Scientist: The starting design is a 76-residue minibinder against bacteriohemerythrin from Azonexus sp.

Target sequence: MAILKWSSDLDTGIAEIDNQHKRIVDYINRLYKSQKMGNRQGVGEVIEEMVDYTASHFTFEEGMLESAGYEFTKAHRRVHELFVRRVVEFKNRFNAGEDVIDELLTLLSRWLFSHIRSEDHAYVDSVHAYLRTKRGYKDKMGDDMLHELEERSKKKGLLARLFGR

Starting binder: MFEKAMKIMEKYLREKYSDKSEEFLQRVLKLFRMLLEQIVILFASPNPTEEDEKEMMEWALAVLEDQVEETEEAEQ

Co-folded model of the target and the binder:
């Protein structure tokens, strides 16, 4: 697998979402580099950081979709849960000593591209329409809402949502 | 497996949602395709068994039906 590069067809046009997606690409590339250096402890640390960040991203994104009234928010959340379950399975195999990183990198790169191009682009019109209706209150209310969603995602890990019950 | 699954699901969903518009049916078919693509990417082995394929279709259908049910309840 080669280093992933950002492509303009991944841009949703929602700046905070695009920035967060770029951060996930950075984590995948860090995982690749750590593996190539033969640093197993470093690989484990990148996996943990990537899972935590991705969970925060999903919580932020799902909150945004709920606020915007996107018609398929529940289904979108279910895909996020499926992804996290799969990555945790890889993390557990890695922690048990299995050599799984090539397989994980392949899955991450395929999933990210497919998910952003398909499901994340599907919500763009709904989110833009919502943001457009907020222009009368745009900077204060929209910023407050996004800030609140960001704070909630920092306090609530996706793993706690999926496995803490 | 994708096109075969989509043909089977179109017949099923058209029967299930026969009281809905064609526009609605096209949106749910698109949703099913997206859901199936995601579980295939995340879980499909290079050589999936027939049981593997059935499980992935069942997951995608269950998520879709759960989503549609929630949407219909909110409209009431």
């Amino acid at each position: 697998m080669a280093i992933l590069k950002w492509s303009s067809d991944l841009d949703t046009g929602i700046a905070e979402i695009d920035n967060q997606h770029k951060r996930i690409v950075d984590y995948i590339n860090r995982l690749y580099k750590s593996q190539k250096m033969g640093n197993r402890q470093g690989v484990g640390e990148v996996i943990e950081e990537m899972v935590d960040y991705t969970a925060s991203h999903f919580t932020f994104e799902e909150g945004m979709l709920e606020s915007a009234g996107y018609e398929f928010t529940k289904a979108h959340r279910r895909v996020h849960e499926l992804f996290v379950r799969r990555v945790v399975e890889f993390k557990n195999r890695f922690n048990a000593g299995e050599d799984v990183i090539d397989e994980l990198l392949t899955l991450l790169s395929r999933w990210l591209f497919s998910h952003i191009r398909s499901e994340d682009h599907a919500y763009v019109d709904s989110v833009h329409a919502y943001l457009r209706t907020k222009r009368g209150y745009k900077d204060k209310m929209g910023d407050d809402m996004l800030h609140e969603l960001e704070e909630r995602s920092k306090k609530k890990g996706l793993l706690a949502r999926l496995f803490g019950r | 497996m994708f096109e075969k699954a989509m043909k089977i699901m179109e017949k099923y969903l058209r029967e299930k949602y026969s009281d809905k518009s064609e526009e609605f049916l096209q949106r749910v078919l698109k949703l099913f395709r997206m859901l199936l693509e995601q579980i295939v990417i995340l879980f499909a082995s290079p050589n999936p068994t027939e049981e593997d394929e059935k499980e992935m279709m069942e997951w995608a259908l269950a998520v879709l039906e759960d989503q549609v049910e929630e949407t219909e309840e909110a409209e009431q």

How does it sit?

Colleague: Its second and third helices lie across a mostly helical face of the target. All structures and binding outcomes here are computational predictions, and none has been measured. On helix 2, binder L42 nestles among target L82, F83, R86, L107 and W111, while binder Q38 reaches toward target W111 and E119. Helix 3 runs past target K74, A75 and R78, and binder R27 pairs with E71 in a target loop.

Scientist: Take the binder swaps Q38S and Q67D. Q38 hydrogen-bonds to target W111 and S114, and Q67 to the target backbone at E71, K74 and A75.

Colleague: Predicted binding is essentially unchanged, so the starting design remains the current lead. S38 hydrogen-bonds to target E119 instead, and D67 keeps the backbone bonds to K74 and A75. The shorter polar side chains seem adequate together.

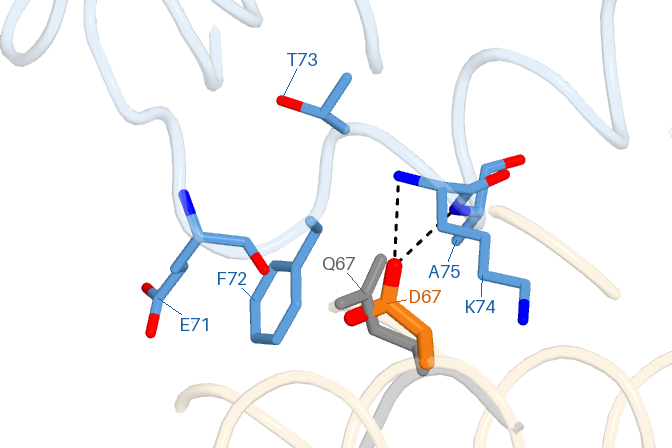
Q67D beside target E71 to A75, with the old side chain gray, the new one orange and target residues blue. These views use one predicted model apiece and draw its polar contacts as dashes; a bond that most other predictions lack is treated as absent in the text.

Scientist: What about L42Y with E70Q? L42 occupies that largely hydrophobic pocket, and E70 rests against target K74.

Colleague: This mutant ranks worse. Y42 hydrogen-bonds to target E89 but loses F83, L107 and W111, while Q70 still touches K74. The ring may fit the pocket poorly, though losing the negative charge near K74 could also matter.

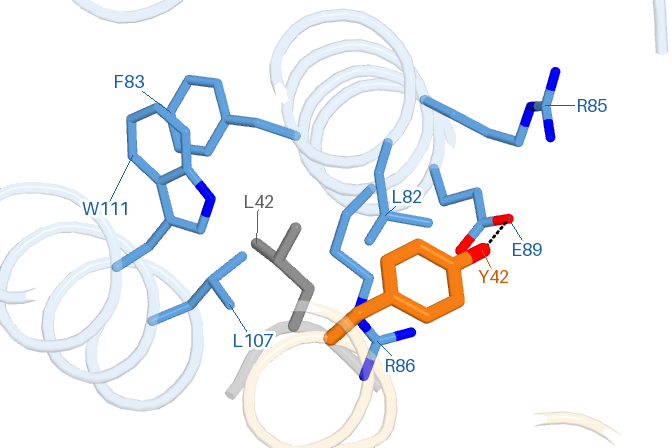
L42Y among target L82, F83, R86, E89, L107 and W111.

Scientist: And L31F with I41L? L31 lies against target F72 and A75, and I41 against target R110 and W111.

Colleague: The calculation disfavors the pair. F31 keeps the same partners, but L41 leaves W111 and only grazes its other neighbors. Isoleucine's branching may suit that surface better than leucine's.

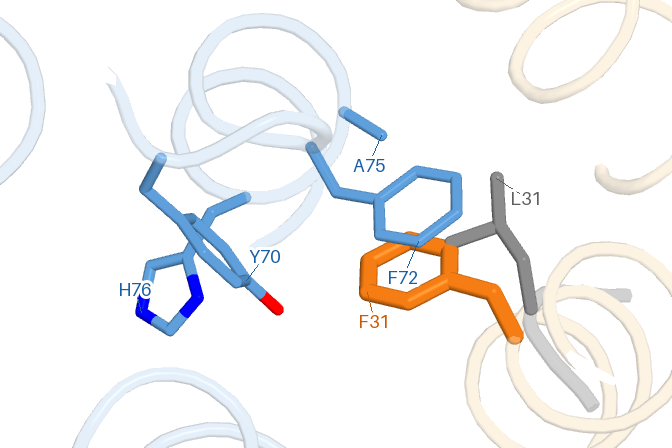
L31F near target Y70, F72, A75 and H76.

Scientist: Suppose I39, which touches target L82, becomes threonine, and I41 on target R110 and W111 becomes arginine: I39T and I41R.

Colleague: Predicted binding is reduced. T39 hardly reaches L82, and R41 trades R110 and W111 for a hydrogen bond to target S114. That probably repays too little of the lost nonpolar contact.

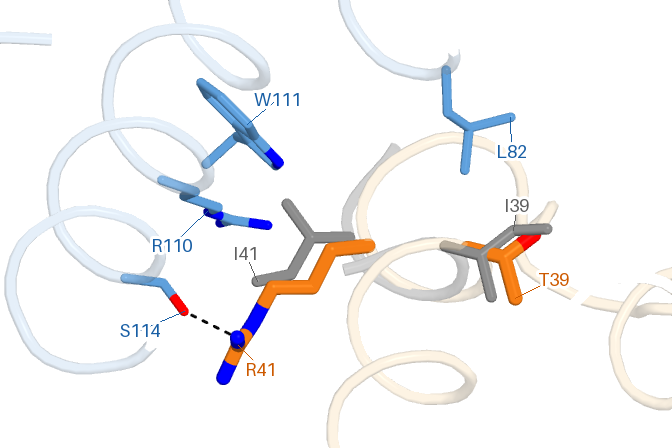
I39T and I41R with target L82, R110, W111 and S114.

Scientist: How do M34Y and L42M fare? M34 covers target S118, E119 and A122, and L42 is the pocket residue.

Colleague: They rank about level with the current lead. Y34 shifts toward target H76 and V79 and hydrogen-bonds to E119. M42 retains target L82, F83 and L107, suggesting that a flexible nonpolar chain can stand in for leucine.

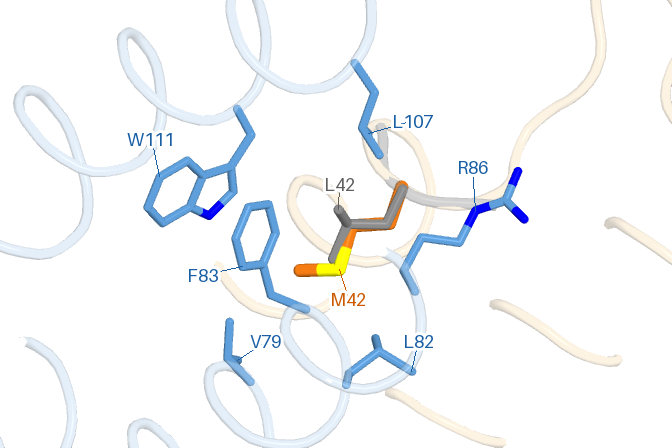
L42M among target V79, L82, F83, R86, L107 and W111.

Scientist: Consider L31M and Q38L, replacing the leucine on target F72 and A75 and the glutamine bonded to target W111 and S114.

Colleague: Predicted binding is greatly reduced. M31 loses A75, and L38 sits among target V79, S114, H115 and E119 with no hydrogen bonds. Covering polar groups without offering them a partner is a plausible cost.

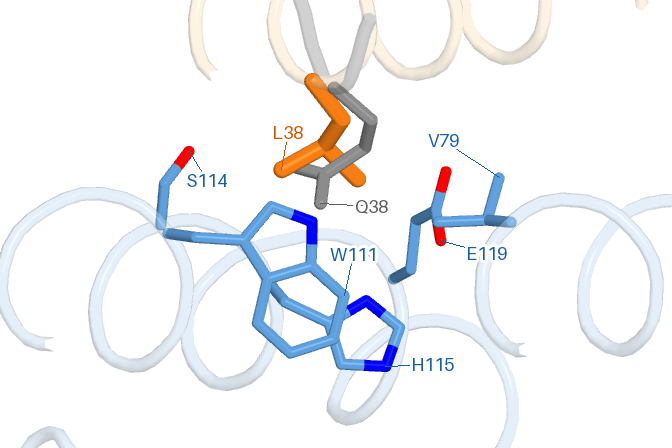
Q38L with target V79, W111, S114, H115 and E119.

Scientist: What if L31Y changes that same contact with target F72 and A75, while L42D changes the pocket residue?

Colleague: The mutant is disfavored. Y31 keeps both partners. D42 hydrogen-bonds to target W111 but gives up F83 and L107, and a short, charged side chain is probably a poor match for such greasy surroundings.

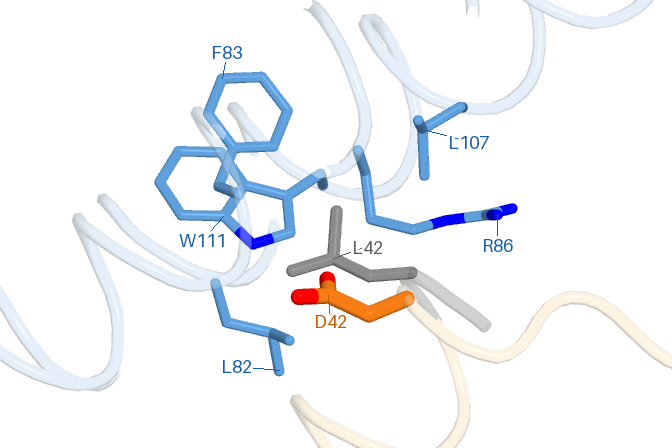
L42D with target L82, F83, R86, L107 and W111.

Scientist: Now M34W with Q38S. M34 lies over target S118, E119 and A122, and Q38 bonds to target W111 and S114.

Colleague: Predicted binding is improved, and this becomes the current lead. W34 covers the same residues with a broader ring, and S38 hydrogen-bonds to W111 and E119. Binder T71 also gains a bond to the target's E71 backbone. A large side chain beside a small polar one may fit well, but neither swap is isolated.

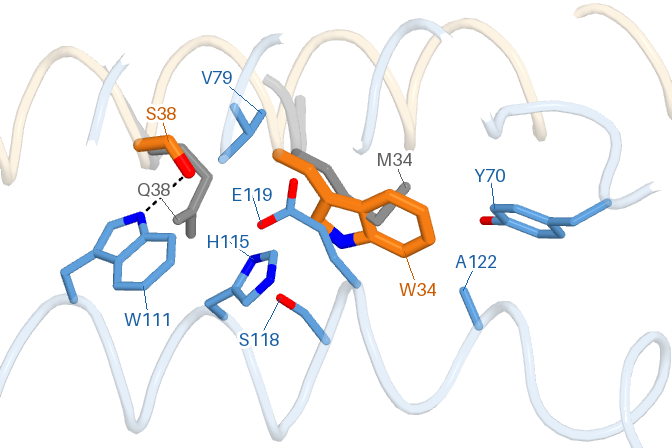
M34W and Q38S near target V79, W111, S118, E119 and A122.

Scientist: From there, what do R27A and S38R do? R27 forms a salt bridge with target E71 and touches F72, and S38 bonds to target W111 and E119.

Colleague: That mutant ranks far worse. A27 loses the salt bridge, R38 bonds to target S114 and S118 instead, and binder L42 loses touch with target R86 and L107. Arginine may crowd the center just as the edge loses its charge pair.

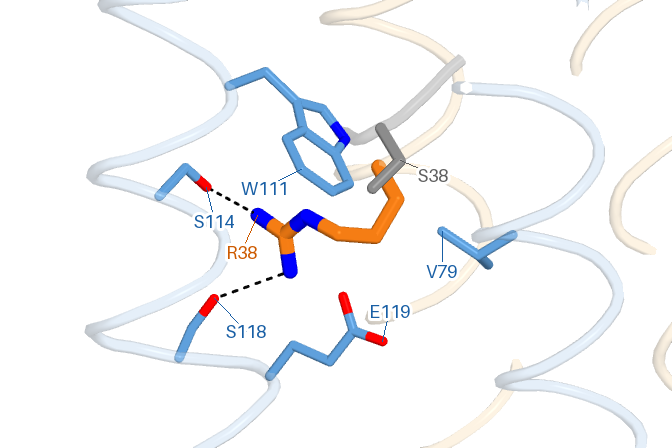
S38R with target V79, W111, S114, S118 and E119.

Scientist: Take I41M and V63W. I41 leans on target R110 and W111, and V63 on target A75 and R78.

Colleague: The calculation strongly disfavors them. M41 keeps its partners, but W63 moves from A75 to V79, and binder S38 loses its hydrogen bonds to the target. The bulky ring may disturb how the helices settle.

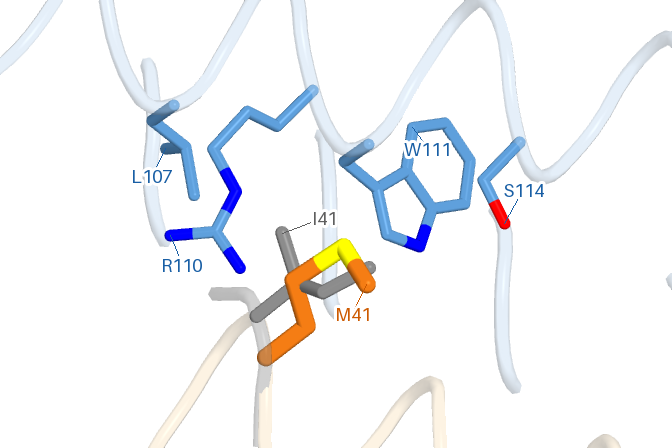
I41M beside target L107, R110, W111 and S114.

Scientist: What about R27K and D66A? R27 pairs with target E71, and D66 with target K74.

Colleague: There is little change in predicted binding, and the current lead stays. K27 preserves the bridge to E71, while A66 only brushes K74. The salt bridge from position 66 therefore looks dispensable, at least here.

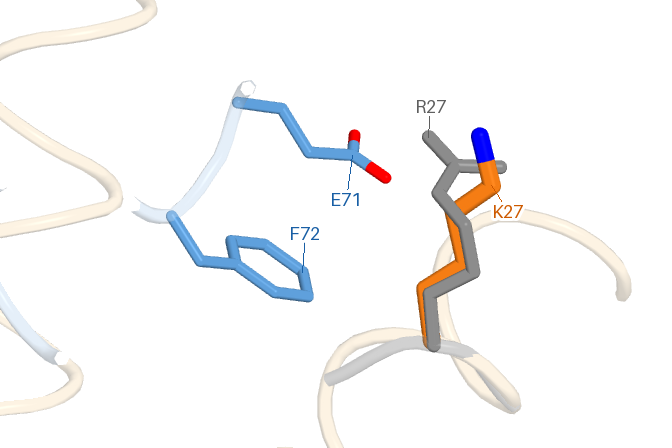
R27K beside target E71 and F72.

Scientist: And R27M with E70R, altering the partner of target E71 and the glutamate against target K74?

Colleague: Predicted binding drops. M27 touches target F72 but cannot form the salt bridge, and R70 brings a positive charge close to K74. Lost attraction and added repulsion could both contribute.

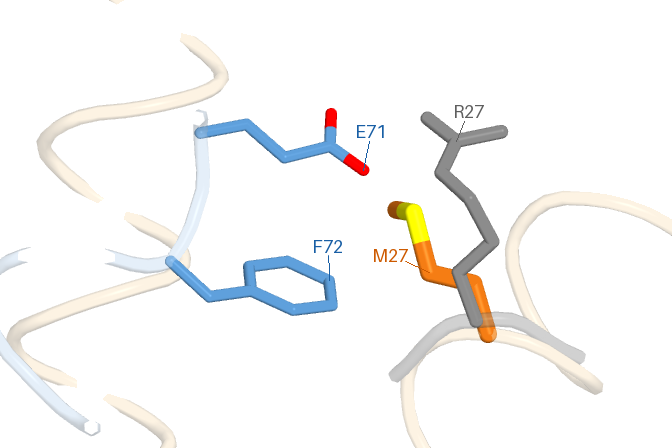
R27M beside target E71 and F72.

Scientist: Consider V63I and T71V. V63 contacts target A75 and R78, and binder T71 hydrogen-bonds to the backbone of target E71.

Colleague: The calculation favors this mutant, which becomes the current lead. I63 keeps the same partners, while V71 loses the hydrogen bond and scarcely meets the target. Isoleucine's extra carbon may fill the space more snugly, but the contacts don't explain the gain.

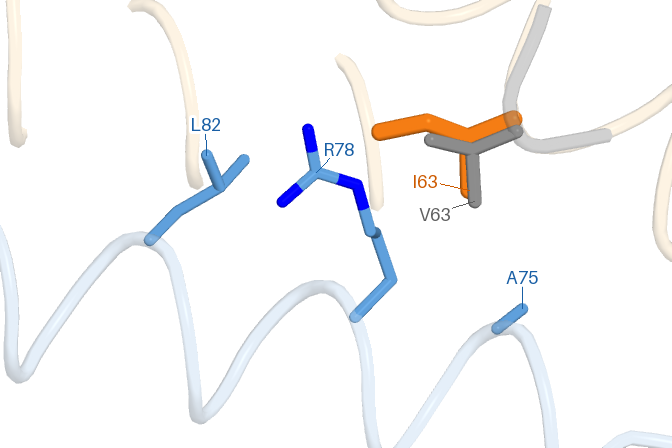
V63I with target A75, R78 and L82.

Scientist: How about L35I and S38H on that background? L35 only skims target A75, V79 and E119, and S38 bonds to target W111 and E119.

Colleague: The result ranks worse. I35 settles against V79, and H38 touches V79, W111 and H115 but makes neither of serine's hydrogen bonds. Their loss is a likely cause.

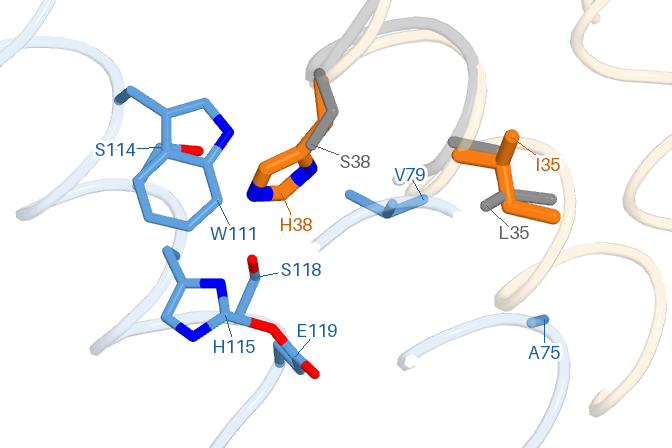
L35I and S38H near target A75, V79, W111, H115 and E119.

Scientist: Suppose the lightly contacting L35 again changes, as L35I, together with W34M over target S118, E119 and A122.

Colleague: Predicted binding holds about steady, so the current lead is kept. M34 covers the same patch, and I35 meets target V79. Tryptophan seems inessential here, and the tolerance of L35I points to histidine as the trouble in the previous mutant.

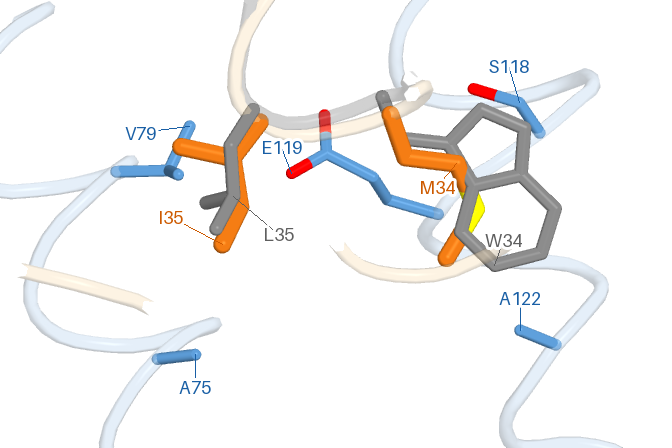
W34M and L35I with target A75, V79, S118, E119 and A122.

Scientist: What of L31M with I39M? L31 touches target F72 and A75, while I39 now has only a faint contact with target L82.

Colleague: The pair is disfavored. M39 reaches L82, but M31 again loses A75. Leucine may fit that spot better, though the two swaps can't be separated.

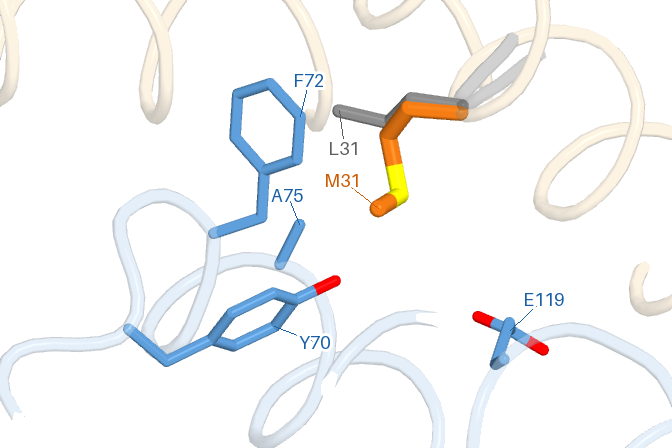
L31M near target Y70, F72, A75 and E119.

Scientist: And S38Q with Q67T? S38 bonds to target W111 and E119, and Q67 to the target backbone at E71, K74 and A75.

Colleague: Predicted binding is reduced, and the binder shifts position. Q38 bonds to W111 and S118, while T67 loses the backbone bonds and only grazes A75. Since glutamine at 38 serves in the starting design, losing the anchor at 67 is the likelier cause.

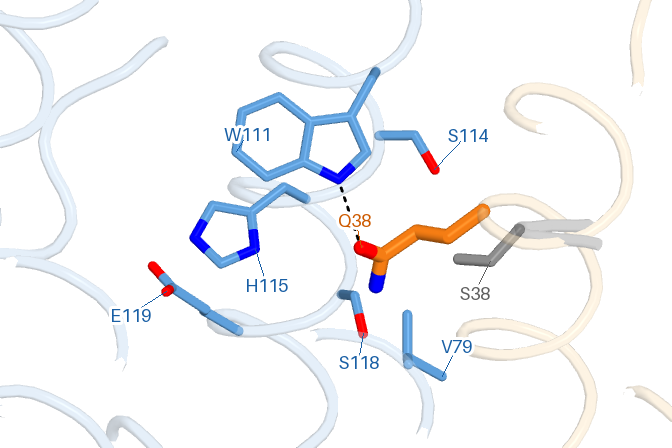
S38Q with target V79, W111, S114, H115, S118 and E119.

Scientist: Which design comes out best overall?

Colleague: The one carrying M34W, Q38S, V63I and T71V. It ranks better than the start, and its interface is confidently predicted.

Final binder: MFEKAMKIMEKYLREKYSDKSEEFLQRVLKLFRWLLESIVILFASPNPTEEDEKEMMEWALAILEDQVEEVEEAEQ

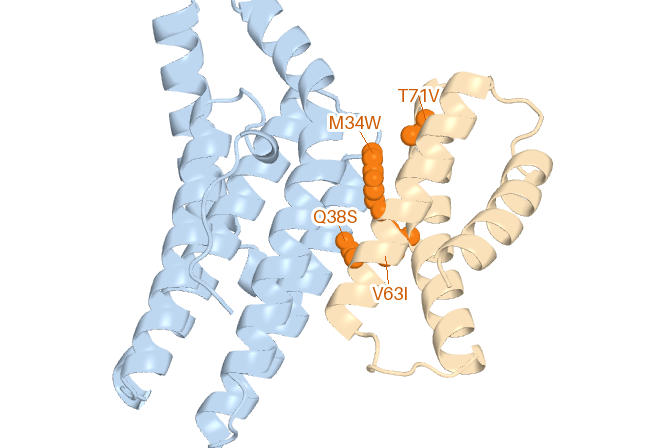
The final complex, with the target pale blue, the binder pale orange and side chains that differ from the start as orange spheres.

Scientist: So what does this target want from a binder?

Colleague: The swaps come in pairs, so single-position preferences are inferences. The predictions favor a nonpolar core, with leucine or perhaps methionine at binder 42 in the pocket by target L82, F83 and L107, and isoleucine at 41 against target R110 and W111. They favor leucine at 31 on target F72 and A75, and a modest branched residue such as isoleucine at 63. Position 34 accepts tryptophan, methionine or tyrosine near target E119.

Among polar contacts, they favor serine at binder 38, bonded to target W111 and E119, and a positive charge at 27 facing target E71. Position 67 seems to need a side chain that bonds to the target backbone at K74 and A75, as glutamine and aspartate do.

The calculations argue against tyrosine or aspartate at binder 42, tryptophan at 63, leucine, histidine or arginine at 38, and a positive charge at 70 beside target K74.